A nanobody against a nuclear transport factor 2 family protein

The target was a nuclear transport factor 2 family protein from the Bacteroidota/Chlorobiota group.

Target sequence: MTLLERAQHLQDLASSGETIFEAIDTYYADDVEVVEATGETFHGRETQAGRVQEWIESVEAIHGGGLTAIAAHETAEGTGVVFAETTTDVTFKGAPRTQFDEVAVQRWEGGKVVHERFYYPTAGMNDGA

Starting nanobody, numbered sequentially rather than by an antibody scheme: EVQLVESGGGLVQPGGSLRLSCAASGFTVIFPYMAWFRQAPGKEREFVAESFRSGRTYYGASVVGRFTMSRDDSKNTVYLQMNSLRAEDTAVYYCAASYGGGYSGGLLYWGQGTLVTVSS

Folding the sequences together gives this model.
Amino acid sequence: MTLLERAQHLQDLASSGETIFEAIDTYYADDVEVVEATGETFHGRETQAGRVQEWIESVEAIHGGGLTAIAAHETAEGTGVVFAETTTDVTFKGAPRTQFDEVAVQRWEGGKVVHERFYYPTAGMNDGA
Amino acid sequence: EVQLVESGGGLVQPGGSLRLSCAASGFTVIFPYMAWFRQAPGKEREFVAESFRSGRTYYGASVVGRFTMSRDDSKNTVYLQMNSLRAEDTAVYYCAASYGGGYSGGLLYWGQGTLVTVSS
Repeated sequence: MTLLERAQHLQDLASSGETIFEAIDTYYADDVEVVEATGETFHGRETQAGRVQEWIESVEAIHGGGLTAIAAHETAEGTGVVFAETTTDVTFKGAPRTQFDEVAVQRWEGGKVVHERFYYPTAGMNDGA
Repeated sequence: EVQLVESGGGLVQPGGSLRLSCAASGFTVIFPYMAWFRQAPGKEREFVAESFRSGRTYYGASVVGRFTMSRDDSKNTVYLQMNSLRAEDTAVYYCAASYGGGYSGGLLYWGQGTLVTVSS
């Protein structure tokens, strides 16, 4: 299985609330480091799973979305860097419908994600403007 | 028209305590995600703490065990109790909120910040 094939399978599993925790269990290292677009860093697969559960609980409805682009630079079997762009069309509980895109930049070692940095728009920030 | 207003900052000696507050207005719905960040002069913004509606909380490594985040939904307010303060805790502290959980894609609203100075 190439790195790209592994990364694609991760994204397929992550596309549904039914299978997203299987994605985490299968492809995230126990000690994964996850960095959000706002810069905060979280350590551990268990922490990431809990934060994903909270995101799921915040959703009223998913209207569409999914993987829009993916690329991999493989330097050894199951090792390298993956770039995955996704789009999400969602209504959060108590909020108007919104759509956003994000890019995850993942470092893989031995078939597992060991570091993931998310990039997404922070439009709608209250910056005082 | 969402607004987040921080308060409770000030000057405190090392080892002291402060309690920060962040009041949200412009909605009657409690945000599922509220967080505290801080920025010291010349440094990048640093994650301090986050809280979800479920009560789940996570802390930055530099503050775990010293800071406690809590919520008062009746006032639409979150707090940051800061104990055992150190000089390196000196920063402007910002409140943030989102309709989505903190995982991805939620719009983040930010307050204007409150200054905390820890010095002898």

Every structure and binding outcome described here was predicted, not measured.

The first candidate changed S to V at position 104, in the binder's CDR3, which made for an essentially unchanged binder in the prediction. S104 had hydrogen-bonded to target E102, formed a backbone hydrogen bond with target W55 and rested against target Y120. Valine exchanged these for contact with target F100, so nonpolar packing may have offset the lost polar bonds. The starting design remained the reference.

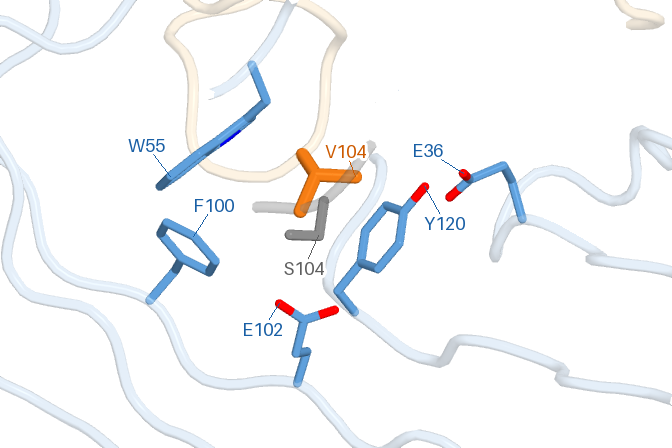
S to V at position 104, with the old side chain gray, the new one orange, and target E36, W55, F100, E102 and Y120 blue. Each close-up shows one of several predicted models, with close polar atoms joined by dashes; only those that persist from model to model count as bonds in the text.

With Y to S at position 109, also in CDR3, predicted affinity decreased. The tyrosine had lain against target N126, whereas serine made no lasting contact, probably because it was too short to reach. The replacement was dropped.

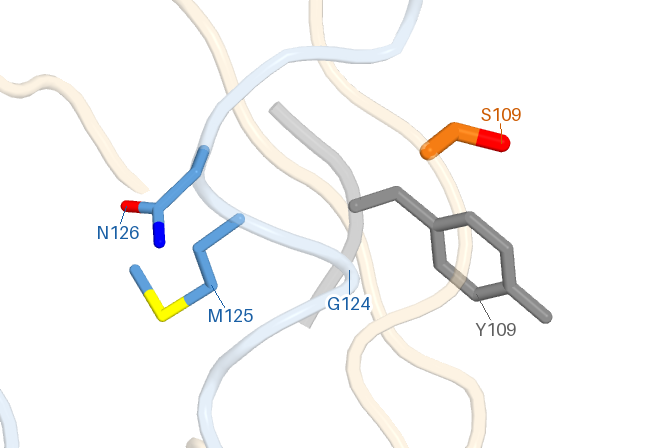
Y to S at position 109, beside target G124, M125 and N126.

The candidate combining S to L at position 104 with G to Y at position 105 was predicted to bind far more weakly than the reference. S104 had engaged target W55, E102 and Y120, and G105 had grazed target F100. The variant could not be placed reliably, so its contacts were unknown. The added bulk may have crowded CDR3, or the loop may have needed glycine's flexibility. Neither replacement was kept.

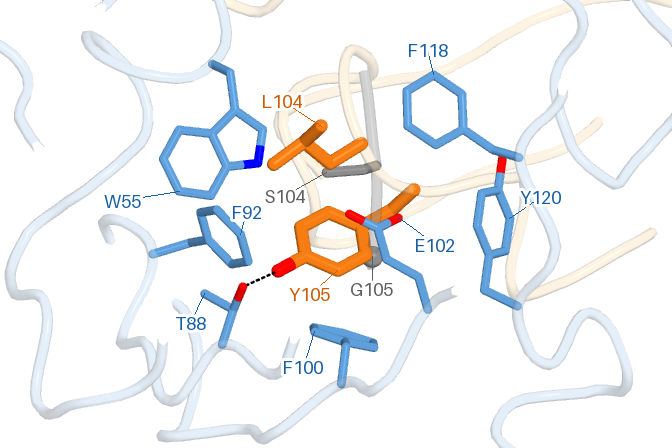
S to L at position 104 and G to Y at position 105, with target residues including W55, F100, E102 and Y120.

F to L at position 31, in CDR1, made for a better predicted binder. Neither residue held a steady contact with the target, although binder W110 gained packing against target N126. The contacts did not clearly explain the improvement. This candidate became the reference.

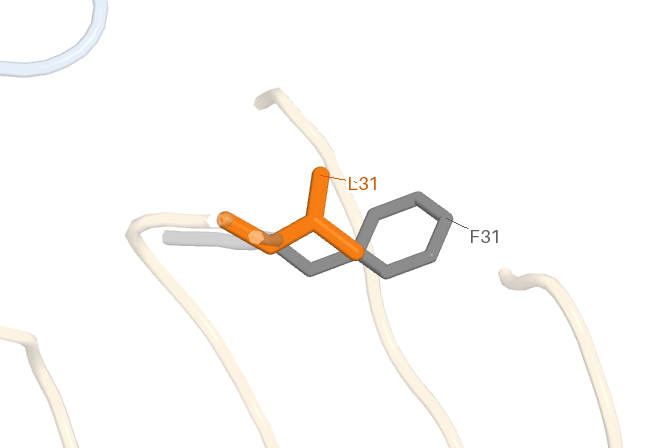
F to L at position 31, with no target residue near enough to be drawn.

After E to I at position 50, in CDR2, computed affinity fell sharply. The glutamate had packed against target F42 and formed a salt bridge with target R51, while the isoleucine variant gave no dependable pose. A bulky, wholly nonpolar side chain may have been a poor match for this partly charged patch. The reference was retained.

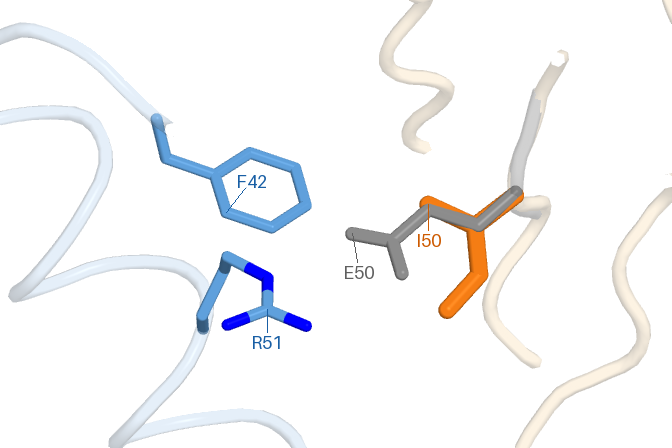
E to I at position 50, with the variant laid onto the reference pose beside target F42 and R51.

The candidate with Y in place of F at position 52, in CDR2, was modelled as a weaker binder than the reference. Both rings lay against target E54, so the contacts left the loss unexplained. The added hydroxyl may have paid a cost for shedding water without enough in return. F52 stayed.

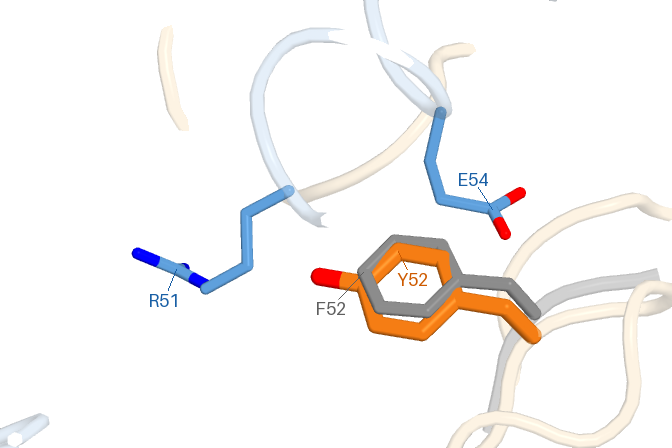
F to Y at position 52, near target R51 and E54.

Y to N at position 58, in CDR2, together with L to F at position 107, in CDR3, made for a far worse predicted binder. Y58 had spread across target F42, T47 and R51, whereas L107 had no stable partner. No trustworthy pose emerged for the variant. Loss of the broad aromatic surface was a plausible cause, but its effect could not be separated from that of the larger residue at 107. Both replacements were discarded.

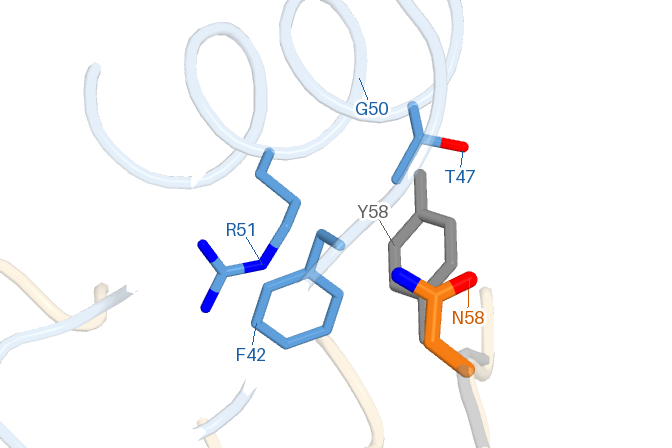
Y to N at position 58, with the variant laid onto the reference pose beside target F42, T47, G50 and R51.

With F to W at position 52 and S to N at position 104, predicted affinity decreased. Tryptophan met target E54 as phenylalanine had. Asparagine hydrogen-bonded to target W55 but lacked serine's contacts with target E102 and Y120, and binder G101 lost its backbone hydrogen bond to target S58. This suggested a less well seated CDR3, though either replacement could have been responsible. Neither was carried forward.

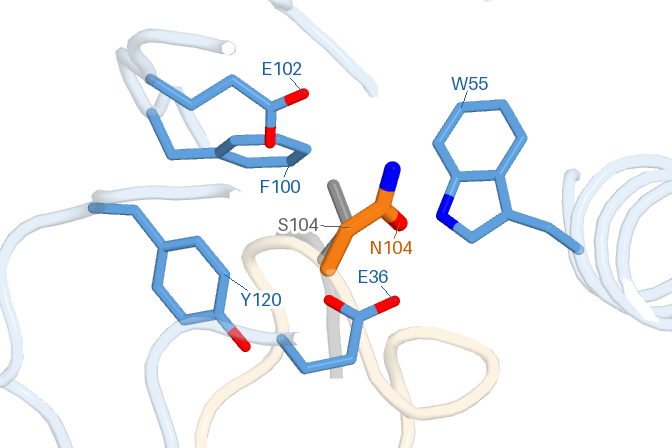
S to N at position 104, among target E36, W55, F100, E102 and Y120.

The candidate pairing F to Y at position 52 with G to S at position 102, in CDR3, was predicted to be much weaker than the reference. Y52 kept the packing against target E54 and hydrogen-bonded to target R51. Where glycine had only brushed that arginine, S102 bonded to it and made a backbone hydrogen bond with target Y120. Elsewhere, binder Y33, G100 and Y103 gained contacts with target E40, W55 and R51, respectively, while binder G101 lost target S58 and binder S104 lost target Y120. The new hydrogen bonds may not have repaid the cost of burying polar groups and rearranging the loop. The reference stood.

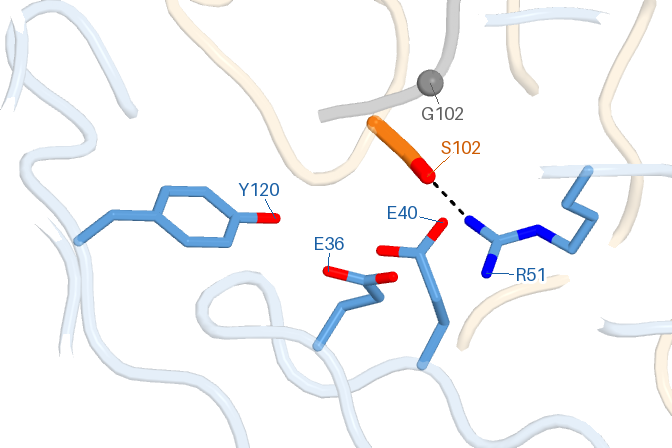
G to S at position 102, with target E36, E40, R51 and Y120.

G to A at position 100 and Y to R at position 103, both in CDR3, made for a better binder in the model. Glycine had only skimmed target S58 and F92, whereas alanine settled against the F92 ring. Y103 had packed against target E36 and E40 and hydrogen-bonded to the latter. Arginine formed a salt bridge with target E40 and a hydrogen bond with target T38. Binder L107 also gained target M125, while binder S104 and W110 lost their packing against target Y120 and N126, respectively. A methyl beside a ring and a positive charge beside acids both seemed favorable, but neither was tested alone. Both entered the reference.

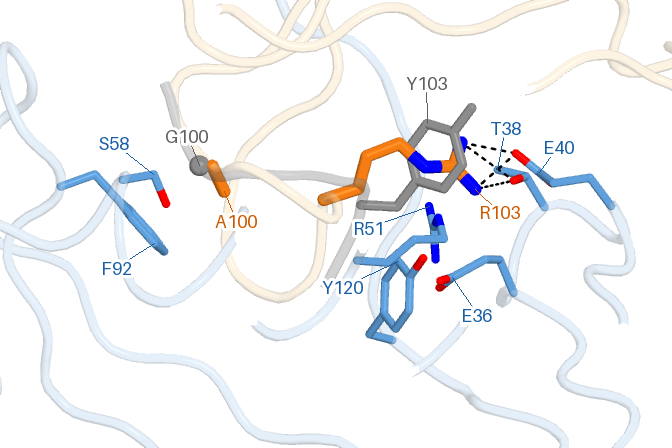
Y to R at position 103 and G to A at position 100, with target residues including E36, T38, E40 and F92.

With R to T at position 56, in CDR2, and Y to P at position 99, in CDR3, expected affinity dropped steeply. R56 had touched target G50 and formed a salt bridge with target E54, and threonine held neither. Y99 had covered target G94 and A95, whereas proline met target F92 and A95. Packing gained elsewhere did not rescue the candidate. The lost charge pair or proline's constraint on the backbone could have been to blame, and both replacements were rejected.

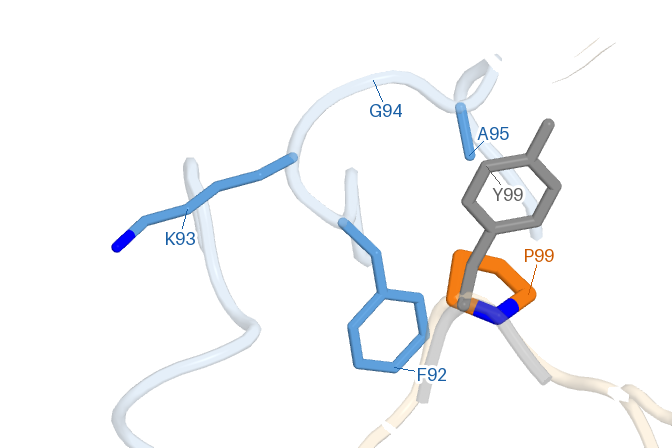
Y to P at position 99, beside target F92, K93, G94 and A95.

The candidate with R to H at position 56 and A to Y at position 100 was a far weaker predicted binder than the reference. R56 had paired with target E54 and A100 had fitted against target F92, but the variant had no reliable pose for comparison. Histidine, shorter and mostly neutral, may have substituted poorly for arginine, and tyrosine may have overfilled the space at 100. The reference was unchanged.

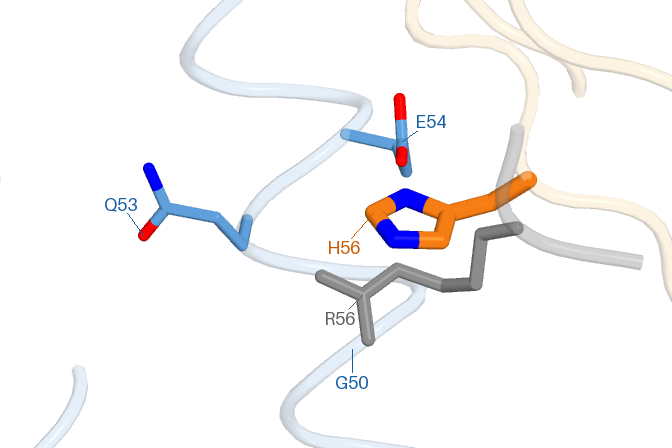
R to H at position 56, near target G50, Q53 and E54.

V to F at position 29 and Y to I at position 33, both in CDR1, made for a much worse modelled binder. V29 had rested on target G94, a contact phenylalanine did not keep, and neither residue at 33 steadily touched the target. Some contacts formed elsewhere, but binder R56 and Y99 lost packing against target E54 and G94, respectively, and binder G101 lost its bond to target S58. CDR1 may therefore have helped to position the other loops. The pair was set aside.

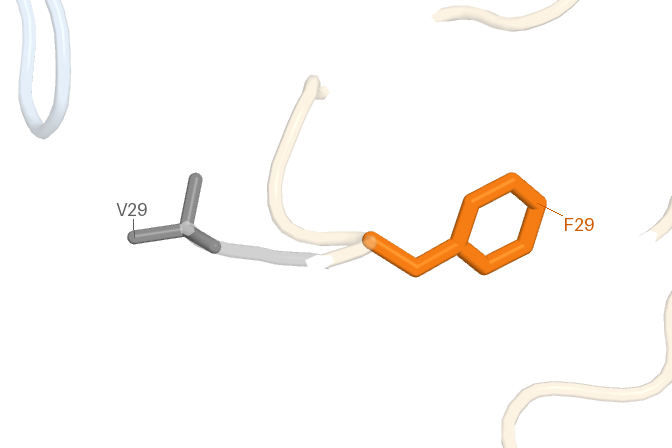
V to F at position 29, with the old binder laid onto the new pose and no target residue near enough to be drawn.

With V to T at position 29 and E to T at position 50, predicted affinity increased. T29 gave up valine's contact with target G94 and only grazed target K93. T50 kept the packing against target F42 without the salt bridge to target R51, which was thus dispensable in this setting. Binder F52 gained target F42, binder F47 moved from that ring to target G39, and binder F37 gained target T38. Being smaller and more polar than isoleucine, threonine may have suited position 50 while letting its neighbors repack, although T29 could also have contributed. This candidate became the reference.

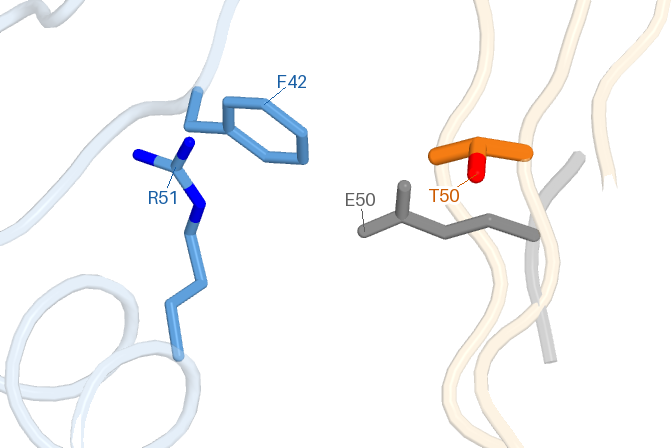
E to T at position 50, beside target F42 and R51.

The candidate with T to E at position 50 and R to Y at position 103, restoring the starting residues there, was predicted to bind far more weakly than the reference. By then R103 packed against target F118 and formed salt bridges with target E36 and E102, despite the like charge of target R51 nearby. In a shifted pose, tyrosine instead hydrogen-bonded to target T38 and E40 and touched target Y120. E50 still met target F42 and recovered its bridge to target R51, but lay close to target E40. Removing a positive charge and adding a negative one probably suited this acidic surface poorly. Neither replacement was adopted.

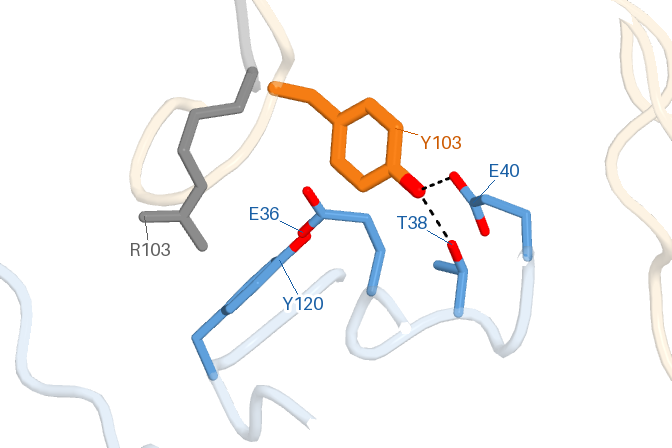
R to Y at position 103, with the old binder laid onto the new pose beside target E36, T38, E40 and Y120.

The best design overall carried V to T at position 29, F to L at 31, E to T at 50, G to A at 100 and Y to R at 103. It was predicted to bind far better than the start, with a confidently modelled interface.

Final sequence: EVQLVESGGGLVQPGGSLRLSCAASGFTTILPYMAWFRQAPGKEREFVATSFRSGRTYYGASVVGRFTMSRDDSKNTVYLQMNSLRAEDTAVYYCAASYAGGRSGGLLYWGQGTLVTVSS

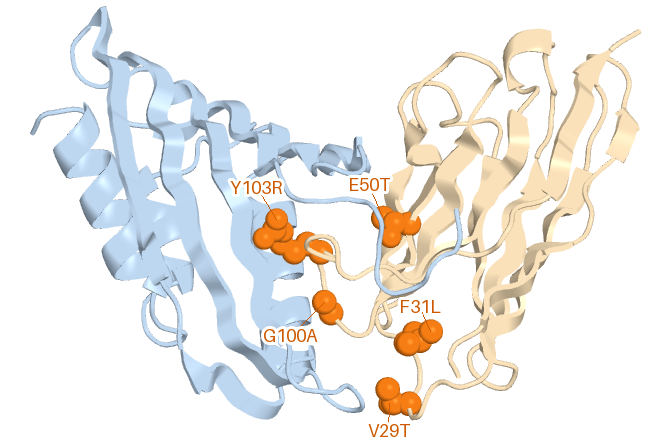
The whole final complex, with the target pale blue, the binder pale orange and the side chains that differ from the start as orange spheres.

Taken together, the predictions favored a binder that met the target's acidic strands, around E36, E40 and E102, with arginine at 103 and a small, neutral, polar residue at 50. They also favored alanine at 100 against target F92, although all three preferences came from paired replacements. Leucine at 31 helped on its own, without steadily touching the target. Aromatic residues carried much of the packing: binder F52 and Y58 around target F42 and the adjacent helix, Y99 on the target's G94 and A95 loop, and Y109 near target M125, which binder L107 and L108 also engaged.

The predictions disfavored isoleucine at 50, tyrosine at 52 and serine at 109. They also went against pairs that removed R56 or Y58, put phenylalanine at 29 with isoleucine at 33, or added bulk to CDR3 through tyrosine at 100 or 105. Position 104 accepted serine or valine, but larger residues there appeared only in poorer candidates. Matching charge and keeping CDR3's small residues compact seemed to matter more than adding hydrogen bonds.